# Fitting an antibody to a DUF4911 protein

How can a binder cover greasy side chains while satisfying the polar groups scattered among them? This site, on a DUF4911 domain-containing protein from Desulfocapsaceae, poses that problem: strands, a helical face and flanking loops mix hydrophobic residues with charges and backbone groups that give up water when buried. The binder is an antibody Fv. All structures and outcomes here are computed, and none has been confirmed by experiment.

Target sequence: MAVLKTQYLRISKDKFHYLKFILEGYDNLAILSSFDNNGVVVLRYPDGLSRELFELLESIAVDIGPGF

Starting design: VH: QVQLVESGGNVVQPGRSLRLSCTASGFTFSKANMHWVRQAPDKGLEWVAIILSNGNKKFYADSVKGRFTISRDNSKDTLYLQMNSLRAEDTAVYYCAKTHMLGLGQEDDIVWGQGTTVTVSS VL: DIQMTQSPSTLSASVGDRVTITCRASQSIYKILAWYQQKPGKAPKLLIYKADNLDSGVPSRFSGSGSGTEFTLTISGLQPDDFATYYCQQNLKLMTFGQGTKVEIK

Co-folded model of the target and the binder:
């Protein structure tokens, strides 16, 4: 029984589908569970996949990060 | 091991300039947002400036706009703060800090240096 | 800007007391809030991340709670090492800090 962890991100609003597409290409490493007006997404992922998820997020951070 | 080391703090007269440096190690500098945060004697923490990982966007606290310039040299893993027209109220310990671009709030999301002291007095 | 309002500004307490510090954000920051401890002459030390997760090596007498706009830091069974200043900090947008709460010996 895997424990799911939650990760909040803030991304550029126009990058939601890009992020979703990337996560699907990595065997749904994490699931997008919400998206709001501030560009905040909630990711849910198995505890054992934290390293892989954060390495992926680091690799695309420049592409999806907000402009502030 | 993530490390941030500030330098360049000094005692200077009002109206003068200083340049602070922060050298970084233990992470990919070019993928981090970098900040300056200061703390005046016996006061709270005040965010000063951010420069985004690619160097294209910079934001400043109102108290320093037009006087301070944040910059970075990703080839030297170094962050800078050029402080012009210094005032007594700029007297503080200056910390550099890194964050993830995505605002993750994780254990290692924000890492601080040990600080460098700037004193502006006659 | 997201304003962080911390209360109380100063708190007097004895060893063994339960201490509660509150932090209010001017808009929802979800759970993207950290608590720091700072002693004189030292850089701030992370205690709590994501509102309620203890940083590695932080004693279990520290705990955090809250989401949205209201957050608390609780120290159950205050120890001599805990007399310090505590700050909340948000990193949803450009980072901002609460003004600090100084916990002093009574």
């Amino acid at each position: 029984m895997a424990v799911l962890k939650t990760q909040y991100l803030r991304i550029s609003k126009d990058k939601f589908h890009y992020l979703k597409f990337i996560l699907e290409g990595y065997d749904n490493l994490a699931i997008l569970s919400s998206f709001d007006n501030n560009g905040v997404v909630v990711l849910r992922y198995p505890d054992g996949l934290s390293r892989e998820l954060f390495e992926l997020l680091e690799s695309i951070a420049v592409d999806i990060g907000p402009g502030f | 091991q993530v490390q941030l080391v500030e330098s360049g703090g000094n005692v200077v007269q009002p109206g003068r300039s200083l340049r602070l440096s922060c050298t970084a190690s233990g992470f990919t500098f070019s993928k981090a947002n970098m900040h300056w945060v200061r703390q005046a004697p016996d006061k709270g923490l005040e965010w000063v400036a951010i420069i985004l990982s690619n160097g294209n966007k910079k934001f400043y606290a109102d108290s320093v706009k037009g006087r301070f310039t944040i910059s970075r040299d990703n080839s030297k893993d170094t962050l800078y703060l050029q402080m012009n027209s210094l005032r007594a109220e700029d007297t503080a310990v200056y910390y550099c800090a890194k964050t993830h671009m995505l605002g993750l709030g994780q254990e290692d999301d924000i890492v601080w240096g040990q600080g460098t002291t700037v004193t502006v007095s006659s | 800007d997201i304003q962080m309002t911390q209360s109380p500004s100063t708190l007097s307490a004895s060893v063994g007391d339960r201490v509660t510090i509150t932090c209010r954000a001017s808009q929802s920051i979800y759970k993207i809030l950290a608590w720091y401890q700072q002693k004189p002459g030292k850089a701030p030390k992370l205690l709590i991340y994501k509102a309620d997760n203890l940083d590695s090596g932080v004693p279990s007498r520290f705990s955090g709670s809250g989401s949205g706009t209201e957050f608390t830091l609780t120290i159950s069974g205050l120890q001599p090492d805990d007399f310090a200043t505590y700050y909340c900090q948000q990193n949803l947008k450009l980072m901002t800090f609460g003004q600090g709460t100084k916990v002093e010996i009574k």

Binder residues carry H: for the heavy chain or L: for the light chain, while target residues have no prefix. Numbering is sequential along each chain rather than following an antibody scheme.

At the start, CDR-H3 spans the target's Q7–R10 strand and the helical surface from F54 to I64. CDR-L1 lies against Y8, and CDR-H2 and CDR-L3 meet F68. Each variant is made from, and compared with, the best design so far.

## 1. H:S53G

Q: Would the H:S53G variant be predicted to bind less well than the starting design?

A: No, it is predicted to bind better. Neither serine nor glycine at this CDR-H2 position keeps contact with the target, though the backbone of L:L92 gains a hydrogen bond to R10. Glycine may let the loop settle differently, but the contacts offer no direct explanation. The substitution is carried forward.

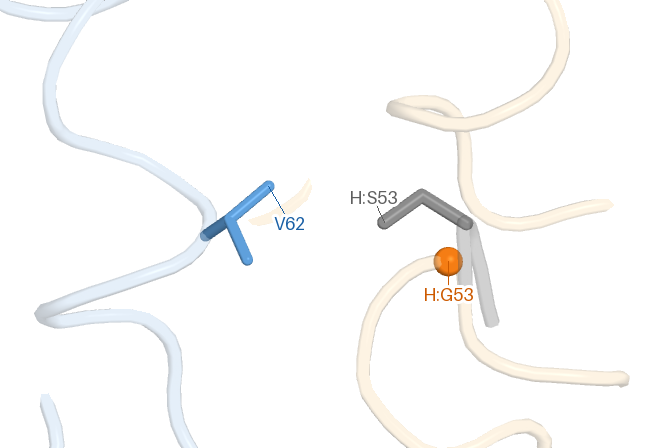
H:S53G near target V62, with the old side chain gray, the new one orange and target residues blue, as in all the close-ups. Dashes in these pictures mark polar contacts in a single prediction; the text counts only contacts that most of the models share.

## 2. H:L52K/H:L102R

Q: If H:L52K/H:L102R were made, would its modelled grip loosen?

A: Yes, greatly. In CDR-H3, H:L102 nestles among L9, L57, A61 and I64 and pairs its backbone with that of R10. Arginine keeps none of this, and the antibody changes position, losing contacts with E58 and V62. In CDR-H2, the lysine still touches F68 and hydrogen-bonds to the G67 backbone. A charge in the hydrophobic pocket is the likelier culprit, although the substitutions are not tested separately.

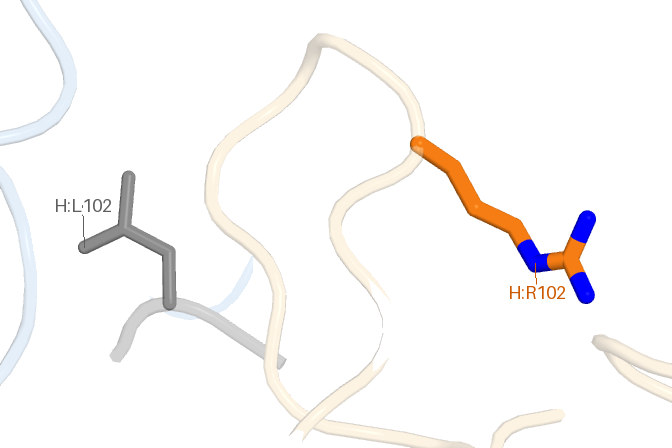
H:L102R, with the old binder laid onto the new pose and no target residue close enough to draw.

## 3. H:L102R/L:Y30G

Q: How is predicted binding affected by H:L102R/L:Y30G?

A: Very negatively. No reliable binding arrangement emerges, so new contacts cannot be assessed. Besides replacing the pocket leucine, this variant removes the CDR-L1 ring that rests against Y8 and V40 and hydrogen-bonds to D36. Either loss could matter, and the best design so far stands.

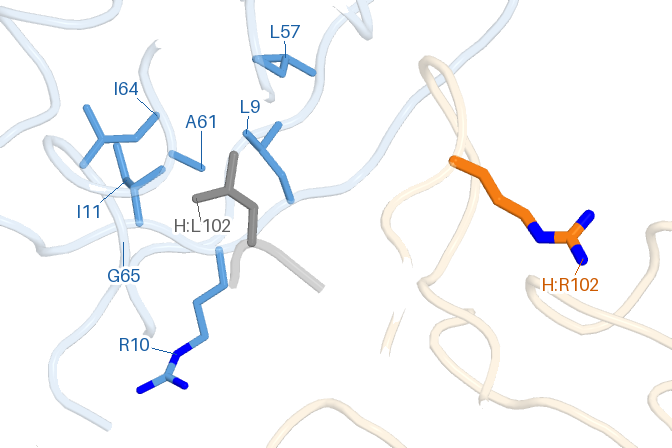
H:L102R laid onto the earlier design's pose, among target L9, R10, L57, A61 and I64.

## 4. H:M101W/L:K50S

Q: Would H:M101W/L:K50S be expected to bind less well than the best design so far?

A: Yes, predicted binding is weaker. The flexible H:M101 lies over A61 and V62, whereas tryptophan touches A61 and G65, and its neighbour H:L102 loses the backbone bond to R10. The rigid ring may displace the loop. Serine in CDR-L2 also gives up the lysine's hydrogen bond to Q7, so the blame may be shared.

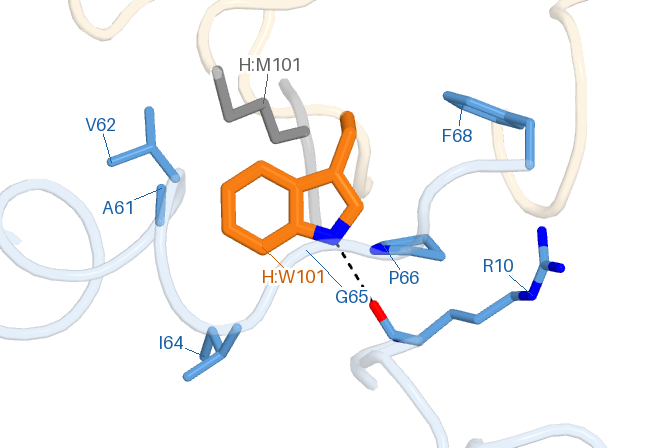
H:M101W beside target A61, V62 and G65.

## 5. H:G103Y/L:L92I

Q: Would H:G103Y/L:L92I lose grip on the target in the prediction?

A: No, its predicted grip tightens. Glycine only grazes Y8, but tyrosine fits against L9, F54, L57 and E58 and hydrogen-bonds to E58, which H:H100 releases. A ring tipped with a hydroxyl seems well suited to this greasy patch with an acidic rim. H:L104 now pairs its backbone with that of Y8, while in CDR-L3 isoleucine keeps the backbone bond to R10 and adds contact with V40. Both substitutions are carried forward, with the credit undivided.

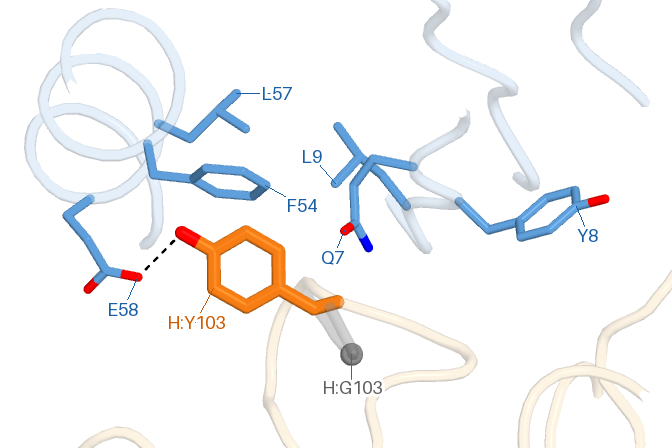
H:G103Y with target L9, F54, L57 and E58.

## 6. L:K31E/L:N91R

Q: What do L:K31E/L:N91R do to predicted binding?

A: They improve it. Lysine in CDR-L1 simply leans on Y8, while glutamate also hydrogen-bonds to it, plausibly accepting from the tyrosine hydroxyl. Neither residue at L:91 in CDR-L3 holds the target, so any effect there is probably indirect. Elsewhere, H:Y103 and H:Q106 gain contact with Q7, and H:L102 loses touch with L9. The pair is kept.

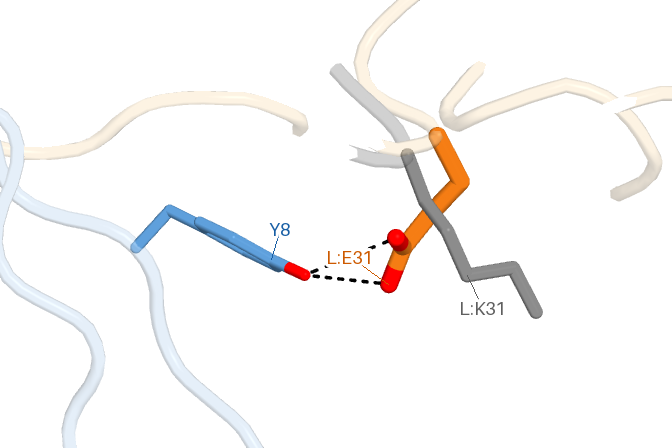
L:K31E beside target Y8.

## 7. H:L102E/L:K93R

Q: Would H:L102E/L:K93R be predicted to bind less well than the best design so far?

A: Yes, far less well. Glutamate preserves the backbone bond to R10 and contact with A61, but loses I64 and brings a negative charge close to E58. The CDR-L3 arginine leans on N38, which lysine only brushed, and L:R91 ends up near the similarly charged R10. Repulsion may contribute at both places, and the pocket appears to suit neither sign of charge.

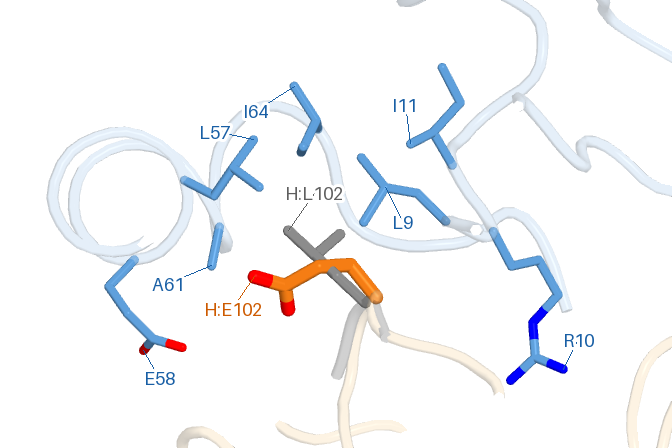
H:L102E with target R10, E58, A61 and I64.

## 8. H:S30K

Q: If H:S30K were made, would its modelled grip loosen?

A: No, it stays about the same. This CDR-H1 position makes no lasting contact as serine or lysine, so the added charge probably remains in water. The substitution is not kept.

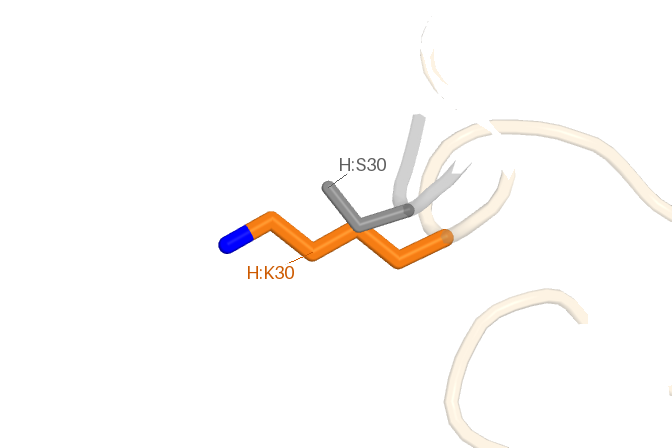
H:S30K, with no target residue close enough to draw.

## 9. H:L104P/H:Q106E

Q: How is predicted binding affected by H:L104P/H:Q106E?

A: It falls sharply. H:L104 makes backbone hydrogen bonds with Q7 and Y8 and touches Y8, L9, R10 and V40. Proline stays against the strand but loses those bonds and V40. Its constrained backbone lacks an amide hydrogen, which plausibly spoils the pairing. Glutamate at H:106 retains the hydrogen bond to Q7, making proline the stronger suspect.

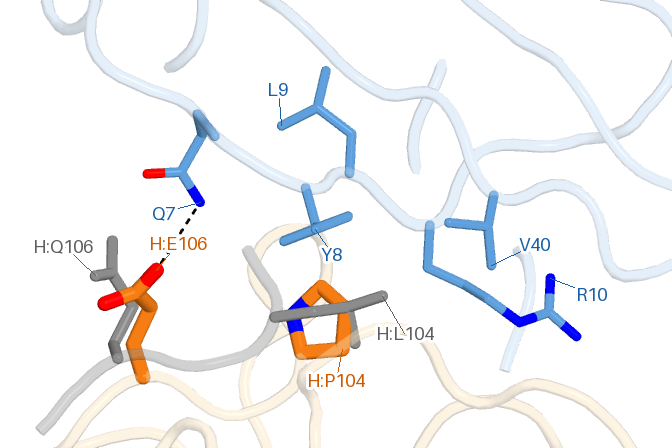
H:L104P/H:Q106E with target Q7, Y8, L9, R10 and V40.

## 10. H:M101L/L:I92W

Q: Would H:M101L/L:I92W be expected to bind less well than the best design so far?

A: Yes, predicted binding is much weaker. Leucine touches A61 and V62 just as methionine does. Tryptophan keeps V40 and the backbone bond to R10, trading N38 for Y8 and F35. However, the hydrogen bonds from L:Q27 to N38 and from L:Y30 to D36 disappear, suggesting that the large ring crowds CDR-L1.

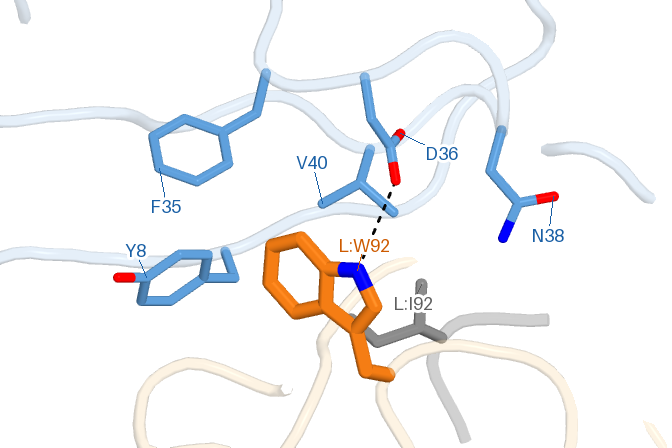
L:I92W among target Y8, F35, D36, N38 and V40.

## 11. H:Y103W/H:L104I

Q: Would H:Y103W/H:L104I lose grip on the target in the prediction?

A: Yes, its predicted grip loosens greatly. Tryptophan still meets Q7, L9 and L57, but gives up F54 and E58, including the hydrogen bond. Isoleucine keeps the pairing with Y8 while losing V40 and the backbone bond to Q7. Both replacements are hydrophobic, so shape and the placement of polar groups seem to matter too.

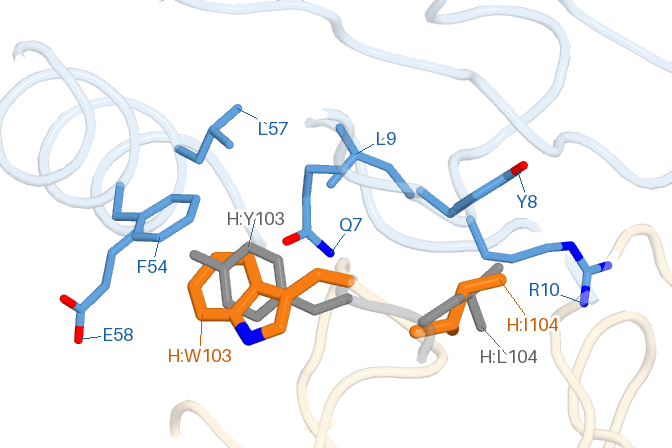
H:Y103W/H:L104I with target Q7–R10, F54, L57 and E58.

## 12. H:Y103H/L:Y30V

Q: What happens to predicted binding with H:Y103H/L:Y30V?

A: It weakens. Histidine retains Q7, L9 and F54 but no longer reaches L57 or E58. Valine keeps Y8 while losing V40 and the hydrogen bond to D36. Each shorter side chain covers only part of its tyrosine's footprint, and either could account for the decline.

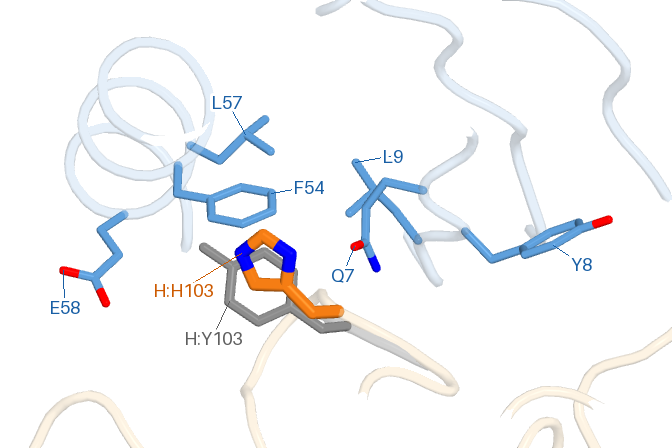
H:Y103H with target Q7, L9, F54, L57 and E58.

## 13. H:L102Y/H:L104Q

Q: Would H:L102Y/H:L104Q be predicted to bind less well than the best design so far?

A: Yes, by a wide margin. Tyrosine keeps the leucine's contacts, adds L9 and L57, and hydrogen-bonds to the L57 backbone. Glutamine stays paired with Y8 but loses V40 and the backbone bond to Q7, while H:M101 slips off V62. Crowding in the pocket or a polar amide at H:104 may be costly, but the contacts do not readily explain so large a drop.

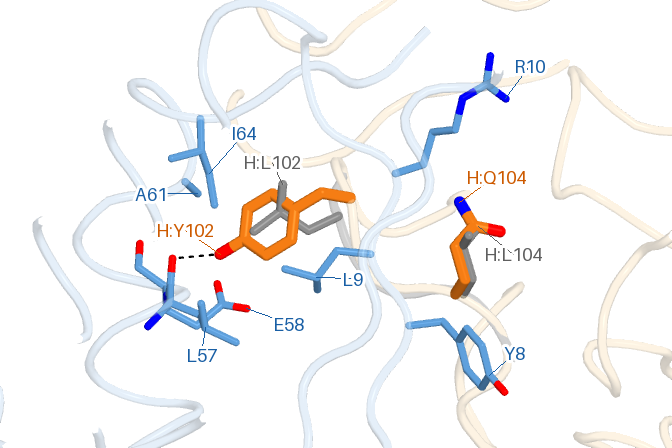
H:L102Y/H:L104Q with target Y8, L9, R10, L57, A61 and I64.

## 14. H:N56W/L:I32F

Q: If H:N56W/L:I32F were made, would its modelled grip loosen?

A: No, it is about unchanged. Tryptophan in CDR-H2 reaches G67, where asparagine had no lasting contact, and phenylalanine in CDR-L1 meets Y8 as isoleucine did. Meanwhile, hydrogen bonds from H:L104 to Q7 and from L:Q27 to N38 are lost. Gains and losses may cancel, and neither substitution is kept.

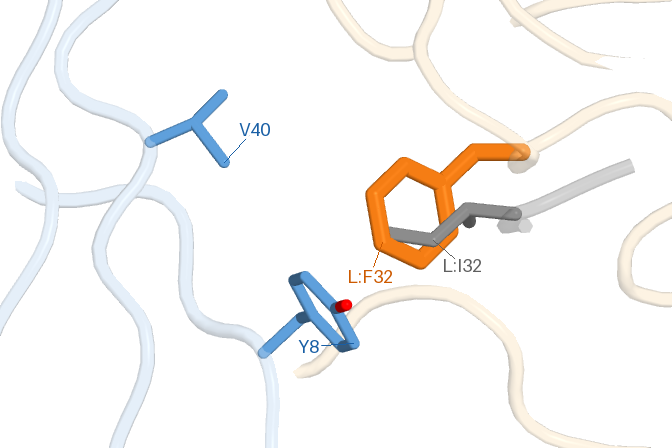
L:I32F beside target Y8 and V40.

## 15. H:N33Q/L:Y30F

Q: How is predicted binding affected by H:N33Q/L:Y30F?

A: It isn't, really. Glutamine in CDR-H1 only skims G65 and G67, which asparagine did not reach. Phenylalanine cannot hydrogen-bond to D36 but rests against it, along with Y8 and V40. This suggests that the ring at L:30 matters more than its hydroxyl. The best design so far is retained.

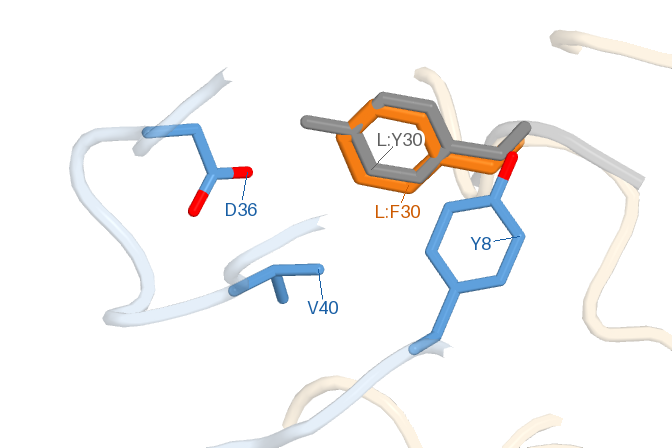
L:Y30F with target Y8, D36 and V40.

## 16. H:Y103N/H:L104G

Q: Would H:Y103N/H:L104G be expected to bind less well than the best design so far?

A: Yes, predicted binding is far weaker. Both new residues make backbone hydrogen bonds to Q7, but asparagine leaves the L9–F54–L57 patch for F68, and glycine loses the leucine's side-chain contacts and pairing with Y8. The antibody sits differently, and H:L102 no longer bonds to R10. Removing both large side chains probably leaves too little to hold CDR-H3 in register.

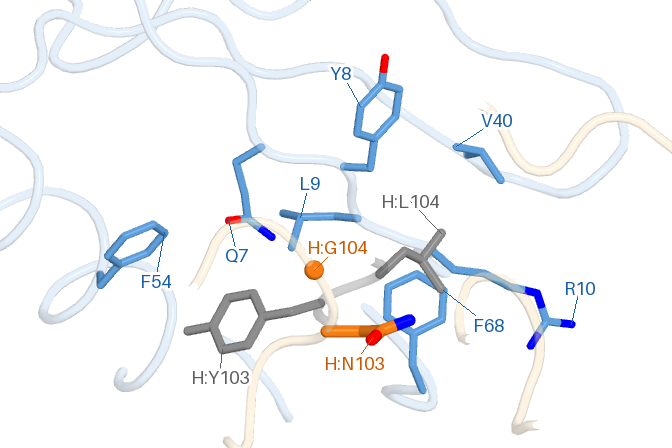
H:Y103N/H:L104G with target Q7–R10, V40, F54 and F68.

## What this target wants

The best design overall is variant 6, carrying H:S53G/H:G103Y/L:K31E/L:N91R/L:L92I. It is predicted to bind far better than the starting design, with moderate confidence in the modelled interface.

Final design: VH: QVQLVESGGNVVQPGRSLRLSCTASGFTFSKANMHWVRQAPDKGLEWVAIILGNGNKKFYADSVKGRFTISRDNSKDTLYLQMNSLRAEDTAVYYCAKTHMLYLGQEDDIVWGQGTTVTVSS VL: DIQMTQSPSTLSASVGDRVTITCRASQSIYEILAWYQQKPGKAPKLLIYKADNLDSGVPSRFSGSGSGTEFTLTISGLQPDDFATYYCQQRIKLMTFGQGTKVEIK

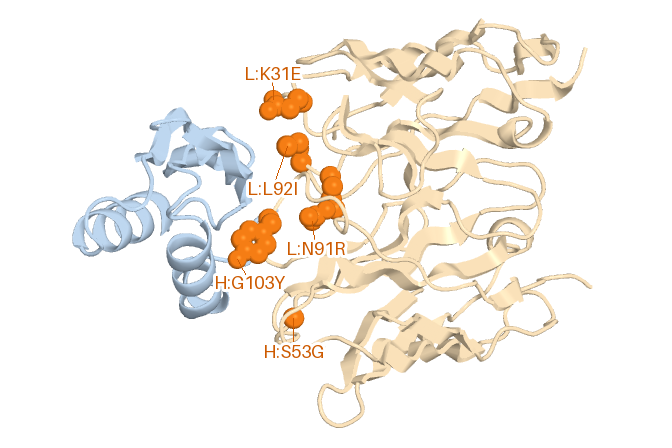
The whole final complex, with the target pale blue, the binder pale orange and side chains that differ from the start as orange spheres.

The predictions favor a CDR-H3 that pairs its backbone with the target's strand while covering the hydrophobic surface beside it. They favor leucine at H:102 against A61 and I64, tyrosine at H:103 across L9, F54 and L57 with a hydrogen bond to E58, and leucine at H:104 along Y8–R10 and V40. Flexible methionine at H:101 covers A61 and V62.

On the light chain, they favor an aromatic ring at L:30, a hydrogen-bond acceptor for Y8 at L:31, and a modest hydrophobic side chain at L:92 against V40. H:G53 and L:R91 belong to the favored design without directly holding the target.

They argue against charge at H:102, proline at H:104, tryptophan at H:101 or L:92, and larger or smaller replacements for H:Y103. These cautions are inferred from paired substitutions, so they apply most firmly to the combinations tried.